Scientist: The target is ExsA, the exoenzyme S synthesis regulatory protein, from Bacteroidota: MLTANATEEQRLMGYETGASDYITKPFNFEILLSRIKHLIAQQAAFRSALQHKIEVKPQDIAITPLDEKLIQKAIAFTEQNIANPDFSVEELSRELGMSRVYLYKRLVALTGKAPLEFIRTVRLKRAAQLLSESQLTVAEVAYEVGFNNPKYFTKYFKQEFKELPSAYANNKRVKV

The starting minibinder is: MSPEEERERREDIRILREMAEFIQREMESGAASPSNIEEYFNLRIEVAKKSGDEEALREYKRRLEEFRRRNRRQ

Structure prediction before any mutation:
């Protein structure tokens, strides 16, 4: 009886606040999404100018609502494979149905990051979430997000967040 | 080949080189996975094909086969 009731409550609590929240919560892409929204707004302004027959030279790269879907898919596929250190740009491009060159062009235009750099950024942002919302060690977090070696995780995390993972965890776990 | 096609070819070569150079830095630091190392060689082979560099093409194909042979002996 206790086991059945605890399992259902743990499942509901896990669905609302626990492991499901870790897996389904996007890491903080606020800057990335803001850039995408800004680029979409610029494209809308371009369409409005064209509607008034104002000649504007088209850019080589168009930013559209389809580009937002591309970024969302790229993040989702990367997160689905986040713990696999062998997840590659080739696999990402295959899942997205495009060539590696085309993926490079789109990711640089939309995010300012080459594809391998994009994958690493997704991993680091998920790591920041895990450090702040769980009791995992730095090494456990590194492995959970697909790093083979916690030393390289620490290096890249500091580059991205400007502090060591251990300091980040301590600062974010403090309650008022 | 049209001027636009030649421009696209040069741009594709530039991009493929940048991708390979990014992996090369990971290889030099020891952080590259076996699949990333294989991707590095495939990118260099593709650059050699697009630029018509037959000597580089043969050399990178040879190094890829050596890497695969060594990796299979694990």
């Amino acid at each position: 009886m206790l086991t059945a009731n605890a399992t259902e409550e743990q499942r509901l609590m896990g669905y609302e606040t626990g492991a499901s929240d870790y897996i389904t919560k996007p890491f903080n892409f606020e800057i990335l999404l803001s850039r995408i929204k800004h680029l979409i707004a610029q494209q809308a302004a371009f369409r409005s100018a064209l509607q008034h027959k104002i000649e504007v030279k088209p850019q080589d790269i168009a930013i559209t609502p389809l580009d937002e879907k591309l970024i969302q898919k790229a993040i989702a596929f990367t997160e689905q494979n986040i713990a696999n250190p062998d997840f590659s740009v080739e696999e990402l491009s295959r899942e997205l149905g495009m060539s590696r060159v085309y993926l490079y062009k789109r990711l640089v235009a939309l995010t300012g990051k080459a594809p391998l750099e994009f994958i690493r950024t997704v991993r680091l942002k998920r790591a920041a979430q895990l450090l702040s919302e769980s009791q995992l060690t730095v090494a456990e977090v590194a492995y959970e997000v697909g790093f083979n070696n916690p030393k390289y995780f620490t290096k890249y995390f500091k580059q991205e967040f400007k502090e060591l993972p251990s300091a980040y965890a301590n600062n974010k776990r403090v309650k008022v | 080949m049209s001027p636009e096609e030649e421009r696209e070819r040069r741009e594709d070569i530039r991009i493929l080189r940048e991708m390979a150079e990014f992996i090369q830095r990971e290889m030099e630091s020891g952080a590259a996975s076996p699949s990333n190392i294989e991707e590095y060689f495939n990118l260099r082979i593709e650059v050699a094909k697009k630029s018509g560099d037959e000597e580089a093409l043969r050399e990178y194909k040879r190094r890829l086969e050596e890497f695969r042979r060594r990796n299979r002996r694990q």

All structures and effects on binding here are computed rather than measured.

Do the binder changes L16→M, S33→N and E39→A tend to improve or spoil binding?

Colleague: They are predicted to spoil it badly. L16 rests against target V101, while S33 only grazes the target. Alanine cannot keep E39's salt bridge to target R100, a plausible cost, though the mutant has no reliable pose to inspect.

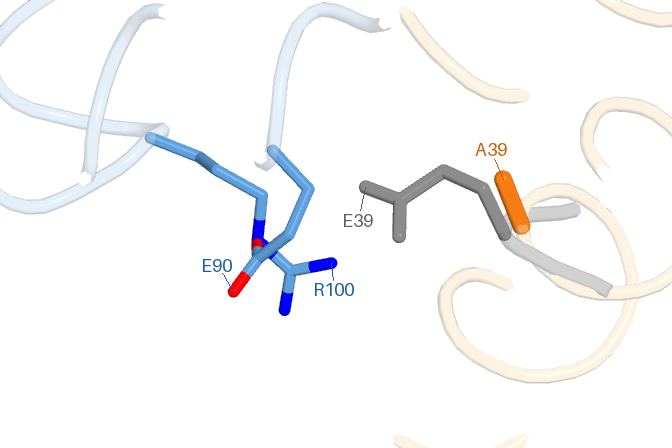
E39→A is overlaid on the earlier pose, with the old side chain gray, the new one orange, and target E90 and R100 blue. Here and below, any dashes link polar atoms that lie close in one sampled model; the text follows the consensus of the predictions, so the two can differ.

Scientist: Would D12→N, M19→F and E46→Q give me a better binder than the starting one?

Colleague: No, a far worse one is predicted, with no clear placement. The neutral amides give up salt bridges from D12 to target K105 and from E46 to target R100. Phenylalanine may also fit target Y104 less well than flexible methionine.

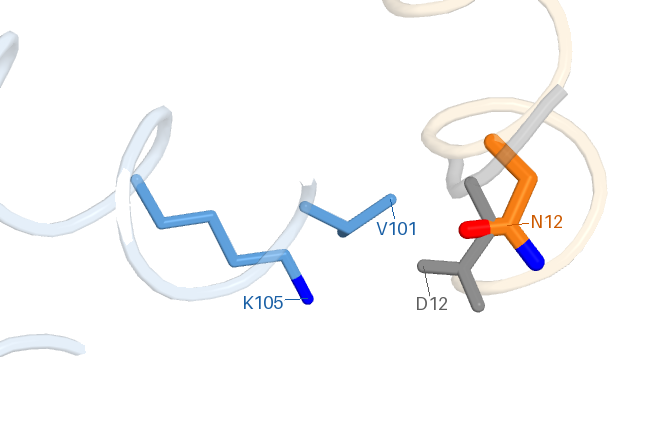
D12→N is overlaid near target V101 and K105.

Scientist: What happens if we go with E11→Y, I15→W and M19→W?

Colleague: Predicted binding gets much weaker. E11 hardly reaches the target, but I15 nestles among target V101, Y104 and K105, and M19 also meets Y104. Two tryptophans may overcrowd this face of the binder's first helix, although their placement is uncertain.

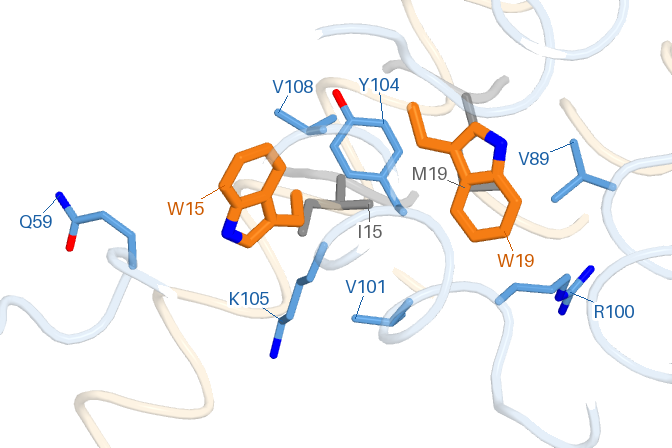
I15→W and M19→W appear with target V101, Y104 and K105.

Scientist: Does binding rise after E18→W, E26→V and S35→N?

Colleague: No, computed binding falls steeply, leaving no dependable pose. Valine cannot reproduce E26's salt bridge to target R120 or its hydrogen bond to target Y156. Hydrogen bonds from E18 to target Y104 and from S35 to the target's D86 backbone are also at risk.

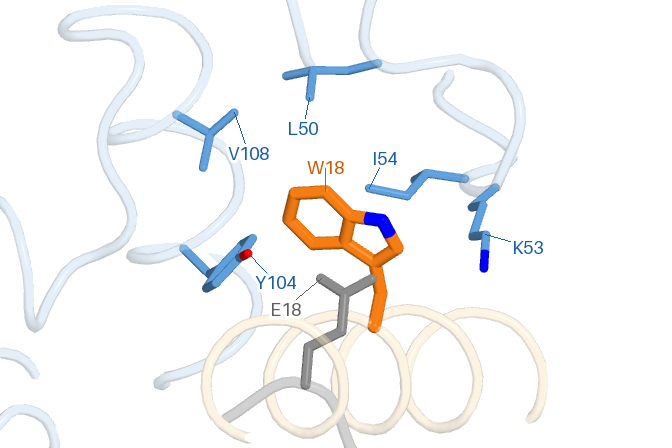
E18→W is shown with target residues including Y104 and V108.

Scientist: Which direction does binding move with E18→V, P34→A and L43→Y?

Colleague: Sharply downward, in the prediction. Valine gives up E18's hydrogen bond to target Y104. P34 has no lasting contact and L43 just brushes target R100, so without a trustworthy new pose, the contacts explain little.

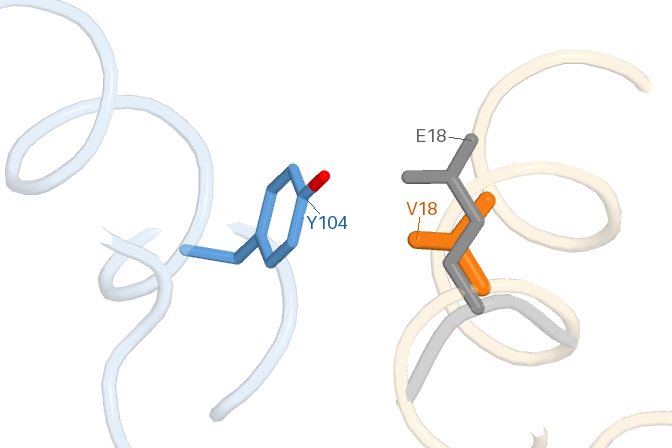
E18→V is shown with target Y104.

Scientist: Would D12→L, F22→Y and S35→D strengthen the grip?

Colleague: No, the modelled grip weakens greatly and the pose becomes uncertain. Leucine forfeits the salt bridge to target K105, and tyrosine adds a hydroxyl where F22 meets target L116 and E117. Aspartate at 35 might be repelled by target D86.

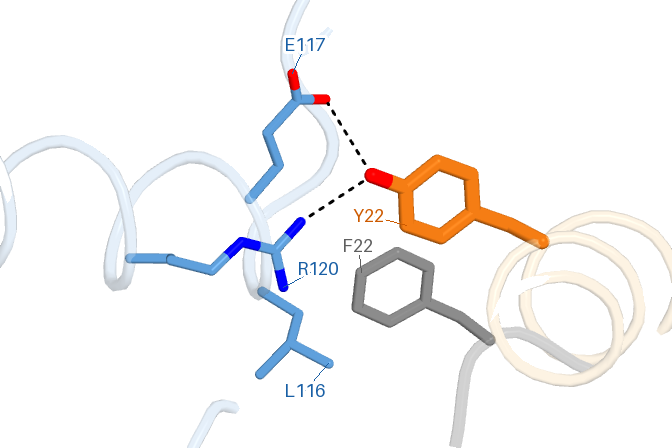
F22→Y appears with target L116, E117 and R120.

Scientist: Do E18→I, S29→E and S35→A tend to improve or spoil binding?

Colleague: They are predicted to improve it greatly, making this mutant the current lead. I18 and A35 trade hydrogen bonds for packing against target Y104 and D86, respectively. Position 29 swaps a backbone hydrogen bond with target Y152 for a salt bridge to target K155. Elsewhere, F22 gains contact with target A114, while E26 loses its hydrogen bond to target Y156. Nonpolar packing and the new charge pair may both help, but their contributions cannot be separated.

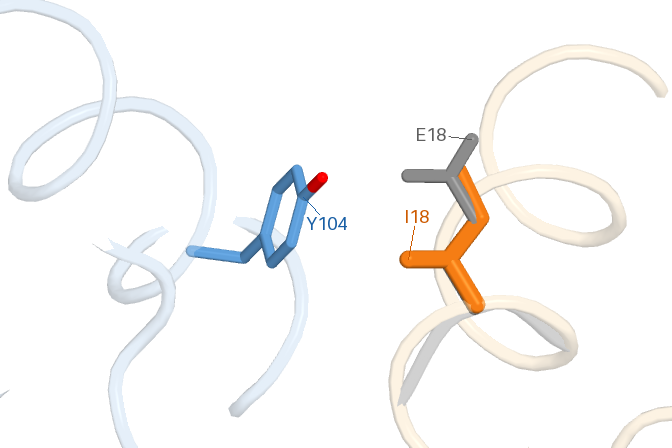
E18→I appears beside target Y104, with the old binder overlaid on the new pose.

Scientist: Would adding R25→F, A31→I and L43→Y give me a better binder than I have now?

Colleague: No, the prediction is a much worse binder with no settled pose. R25 makes no stable contact, but A31, in the binder's loop, lies against target Y152, where isoleucine may be too large. Tyrosine could likewise crowd target R100.

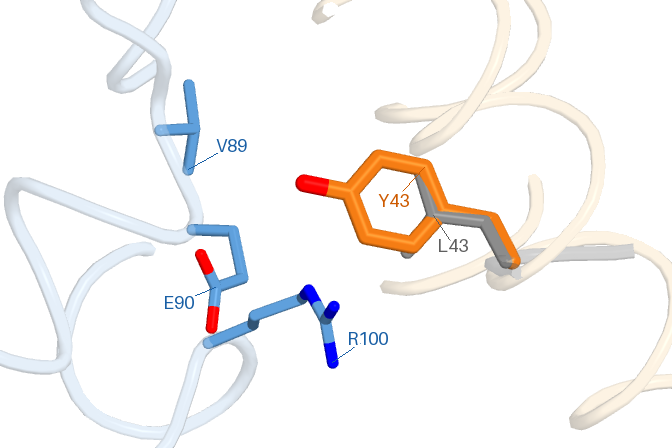
L43→Y is overlaid near target V89, E90 and R100.

Scientist: What happens with D12→V, M19→I and E26→M?

Colleague: Expected binding gets far weaker, and the placement is unclear. In the current lead, D12 touches target V101, and M19 lies against target R100 and Y104. Branched replacements may fit poorly there, and methionine at 26 cannot keep the salt bridge to target R120.

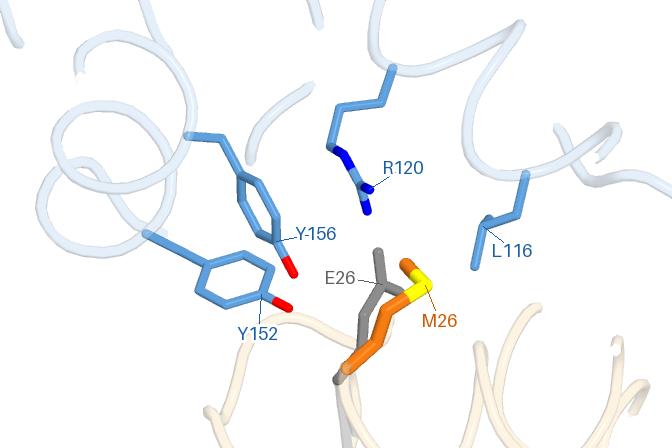
E26→M is overlaid near target R120, Y152 and Y156.

Scientist: Does binding rise after E39→F and E46→N?

Colleague: No, it falls heavily in the prediction, with no convincing pose. Both glutamates sit on the binder's second helix and form salt bridges to target R100. Removing them probably leaves that positive charge without a partner on the binder.

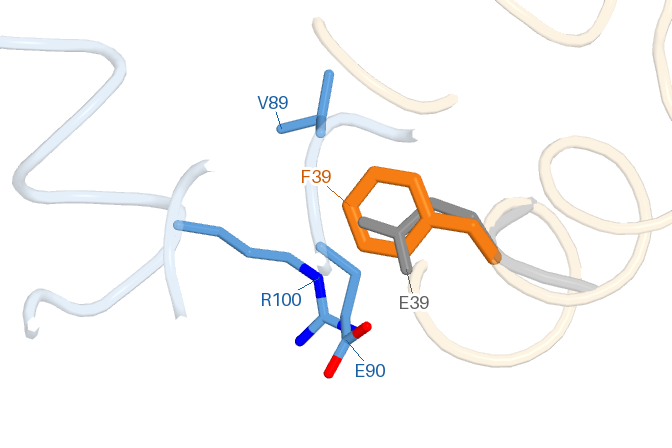
E39→F is overlaid near target V89, E90 and R100.

Scientist: Which way does binding move with E26→V and E46→L?

Colleague: Far downward, as computed. E26 pairs with target R120 and E46 with target R100. The new contacts are uncertain, but neither hydrophobic replacement can balance an arginine's charge, so each of these helices probably loses an anchor.

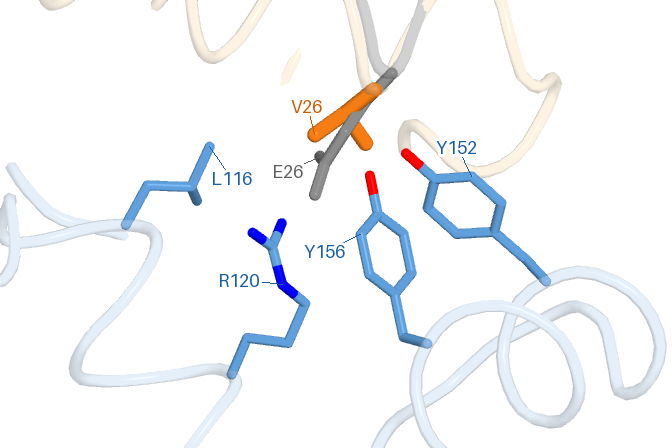
E26→V is overlaid near target L116, R120 and Y152.

Scientist: Would E39→D and N42→K strengthen the grip?

Colleague: Yes, predicted binding strengthens, and both changes join the current lead. The shorter D39 keeps the salt bridge to target R100, though it sits near the like charge of target E90. N42 scarcely reaches the target, whereas K42 lies against that E90 and forms a salt bridge with it. The binder now offers an opposite charge to each of these target residues, which may explain the gain.

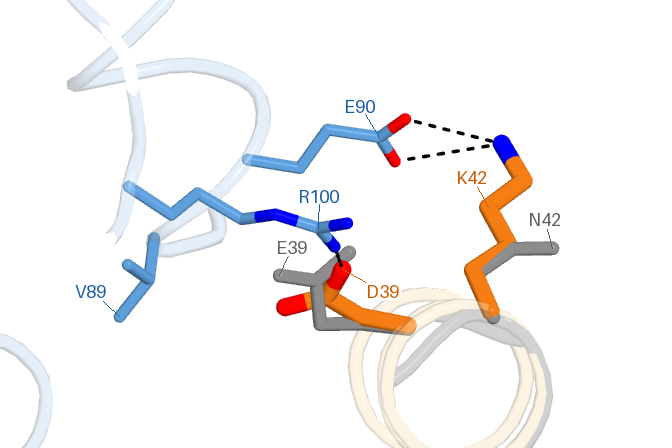
E39→D and N42→K appear with target V89, E90 and R100.

Scientist: Do I15→L and L16→A tend to improve or spoil binding?

Colleague: They are expected to spoil it severely, and no reliable pose emerges. Both original residues cover target V101, with I15 also reaching target Y104 and K105. The replacements remain nonpolar, suggesting that shape and size matter here.

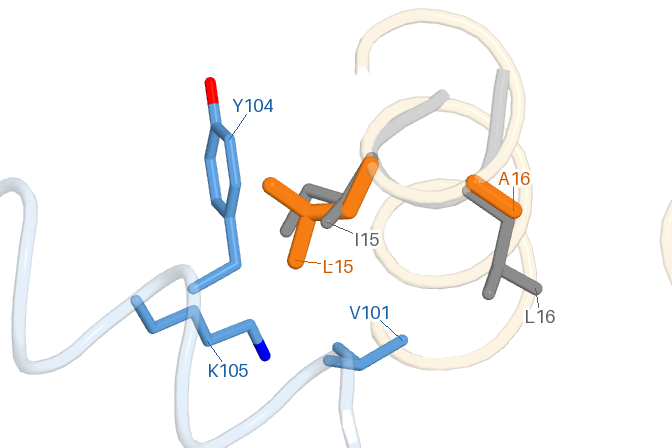
I15→L and L16→A are overlaid near target V101, Y104 and K105.

Scientist: Would R7→A, F22→M and R63→E give me a better binder?

Colleague: Yes, a better one is predicted, and it becomes the current lead. M22 touches target A114 and E117 just as F22 does, while positions 7 and 63 have no persistent target contact before or after. The contacts do not explain this gain.

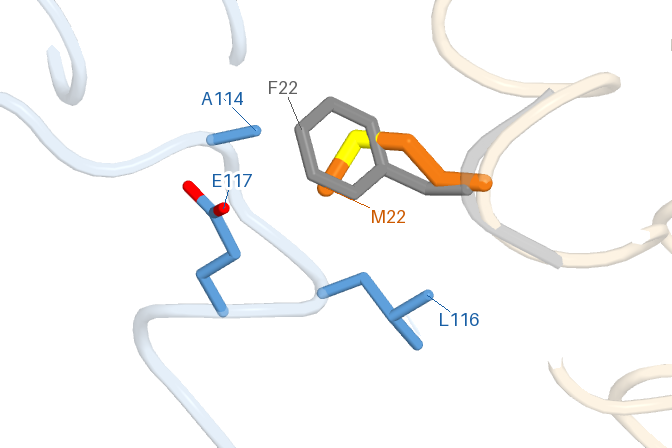
F22→M appears with target A114, L116 and E117.

Scientist: What happens if we go with I18→F, S33→M and D39→Q?

Colleague: Modelled binding gets much weaker, with the pose in doubt. Glutamine lacks D39's charge for target R100, and methionine lacks the hydroxyl of S33, which now hydrogen-bonds to the target's P85 backbone. Phenylalanine may also be too bulky where I18 meets target Y104.

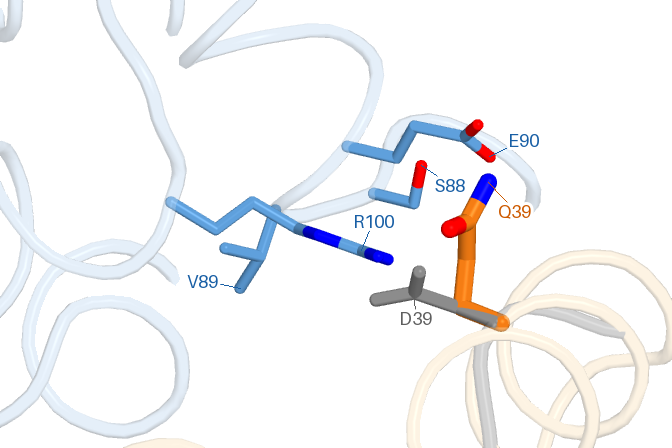
D39→Q is overlaid near target E90 and R100.

Scientist: Does binding rise after E29→L, G30→V and L43→E?

Colleague: No, predicted binding falls sharply, without a clear pose. Leucine cannot keep E29's salt bridge to target K155 or the hydrogen bond it now makes to target Y156. Valine may strain the binder's loop near target Y152. Glutamate replaces L43's nonpolar contact with target R100, and its charge does not rescue the mutant.

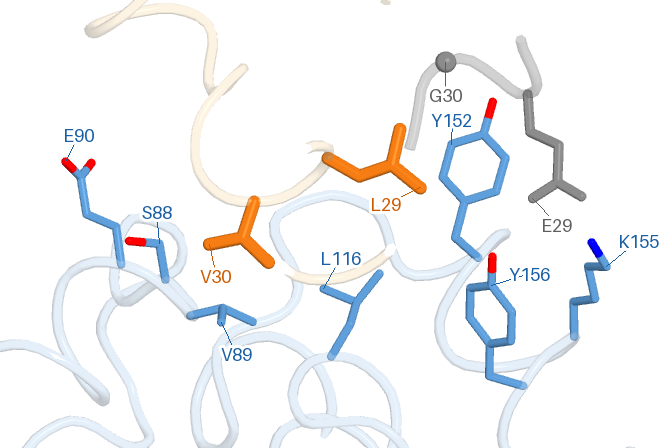
E29→L and G30→V are overlaid near target Y152, K155 and Y156.

Scientist: Which direction does binding move with M19→I, E29→I and A31→R?

Colleague: Steeply downward in the prediction, with no dependable placement. Position 29 again loses its charge for target K155. Isoleucine may disturb M19's fit against target R100 and Y104, and arginine may not fit where A31 meets target Y152.

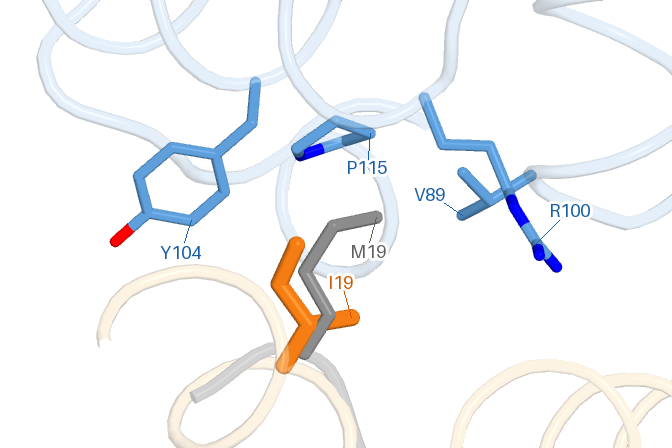
M19→I is overlaid near target R100, Y104 and P115.

Scientist: Which design is best overall?

Colleague: The one carrying R7→A, E18→I, F22→M, S29→E, S35→A, E39→D, N42→K and R63→E. It has a confidently modelled interface and is predicted to bind far better than the start: MSPEEEAERREDIRILRIMAEMIQREMEEGAASPANIEDYFKLRIEVAKKSGDEEALREYKRELEEFRRRNRRQ

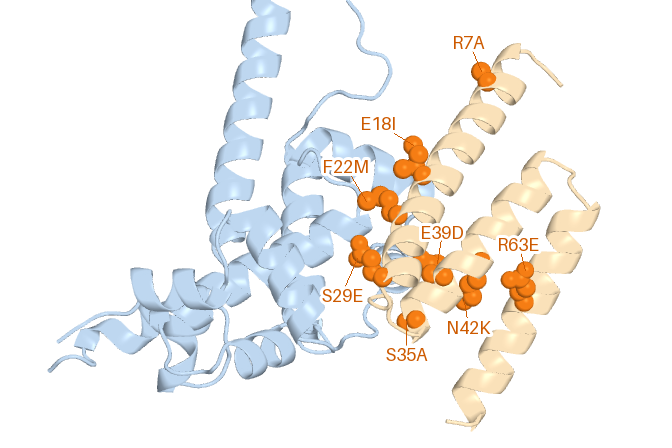
The final complex shows the target in pale blue and the binder in pale orange, with changed side chains as orange spheres.

Scientist: So what does this target want from a binder?

Colleague: The predictions favor a nonpolar face on the first helix, with I15, L16, I18 and M19 covering the target's V101 and Y104 patch, and M22 against target A114 and E117. Around it they favor complementary charges: E26 for target R120, E29 for target K155, D39 and E46 for target R100, and K42 for target E90. Small residues suit the binder's loop and the start of its second helix, where A31, S33 and A35 meet target Y152, P85 and D86, respectively.

They disfavor mutants that neutralize those acids, put aromatic rings at binder positions 15, 18, 19 or 43, or enlarge the small residues. Even conservative changes on the nonpolar face deserve caution. Because every mutant combines changes, each preference for a single position remains an inference.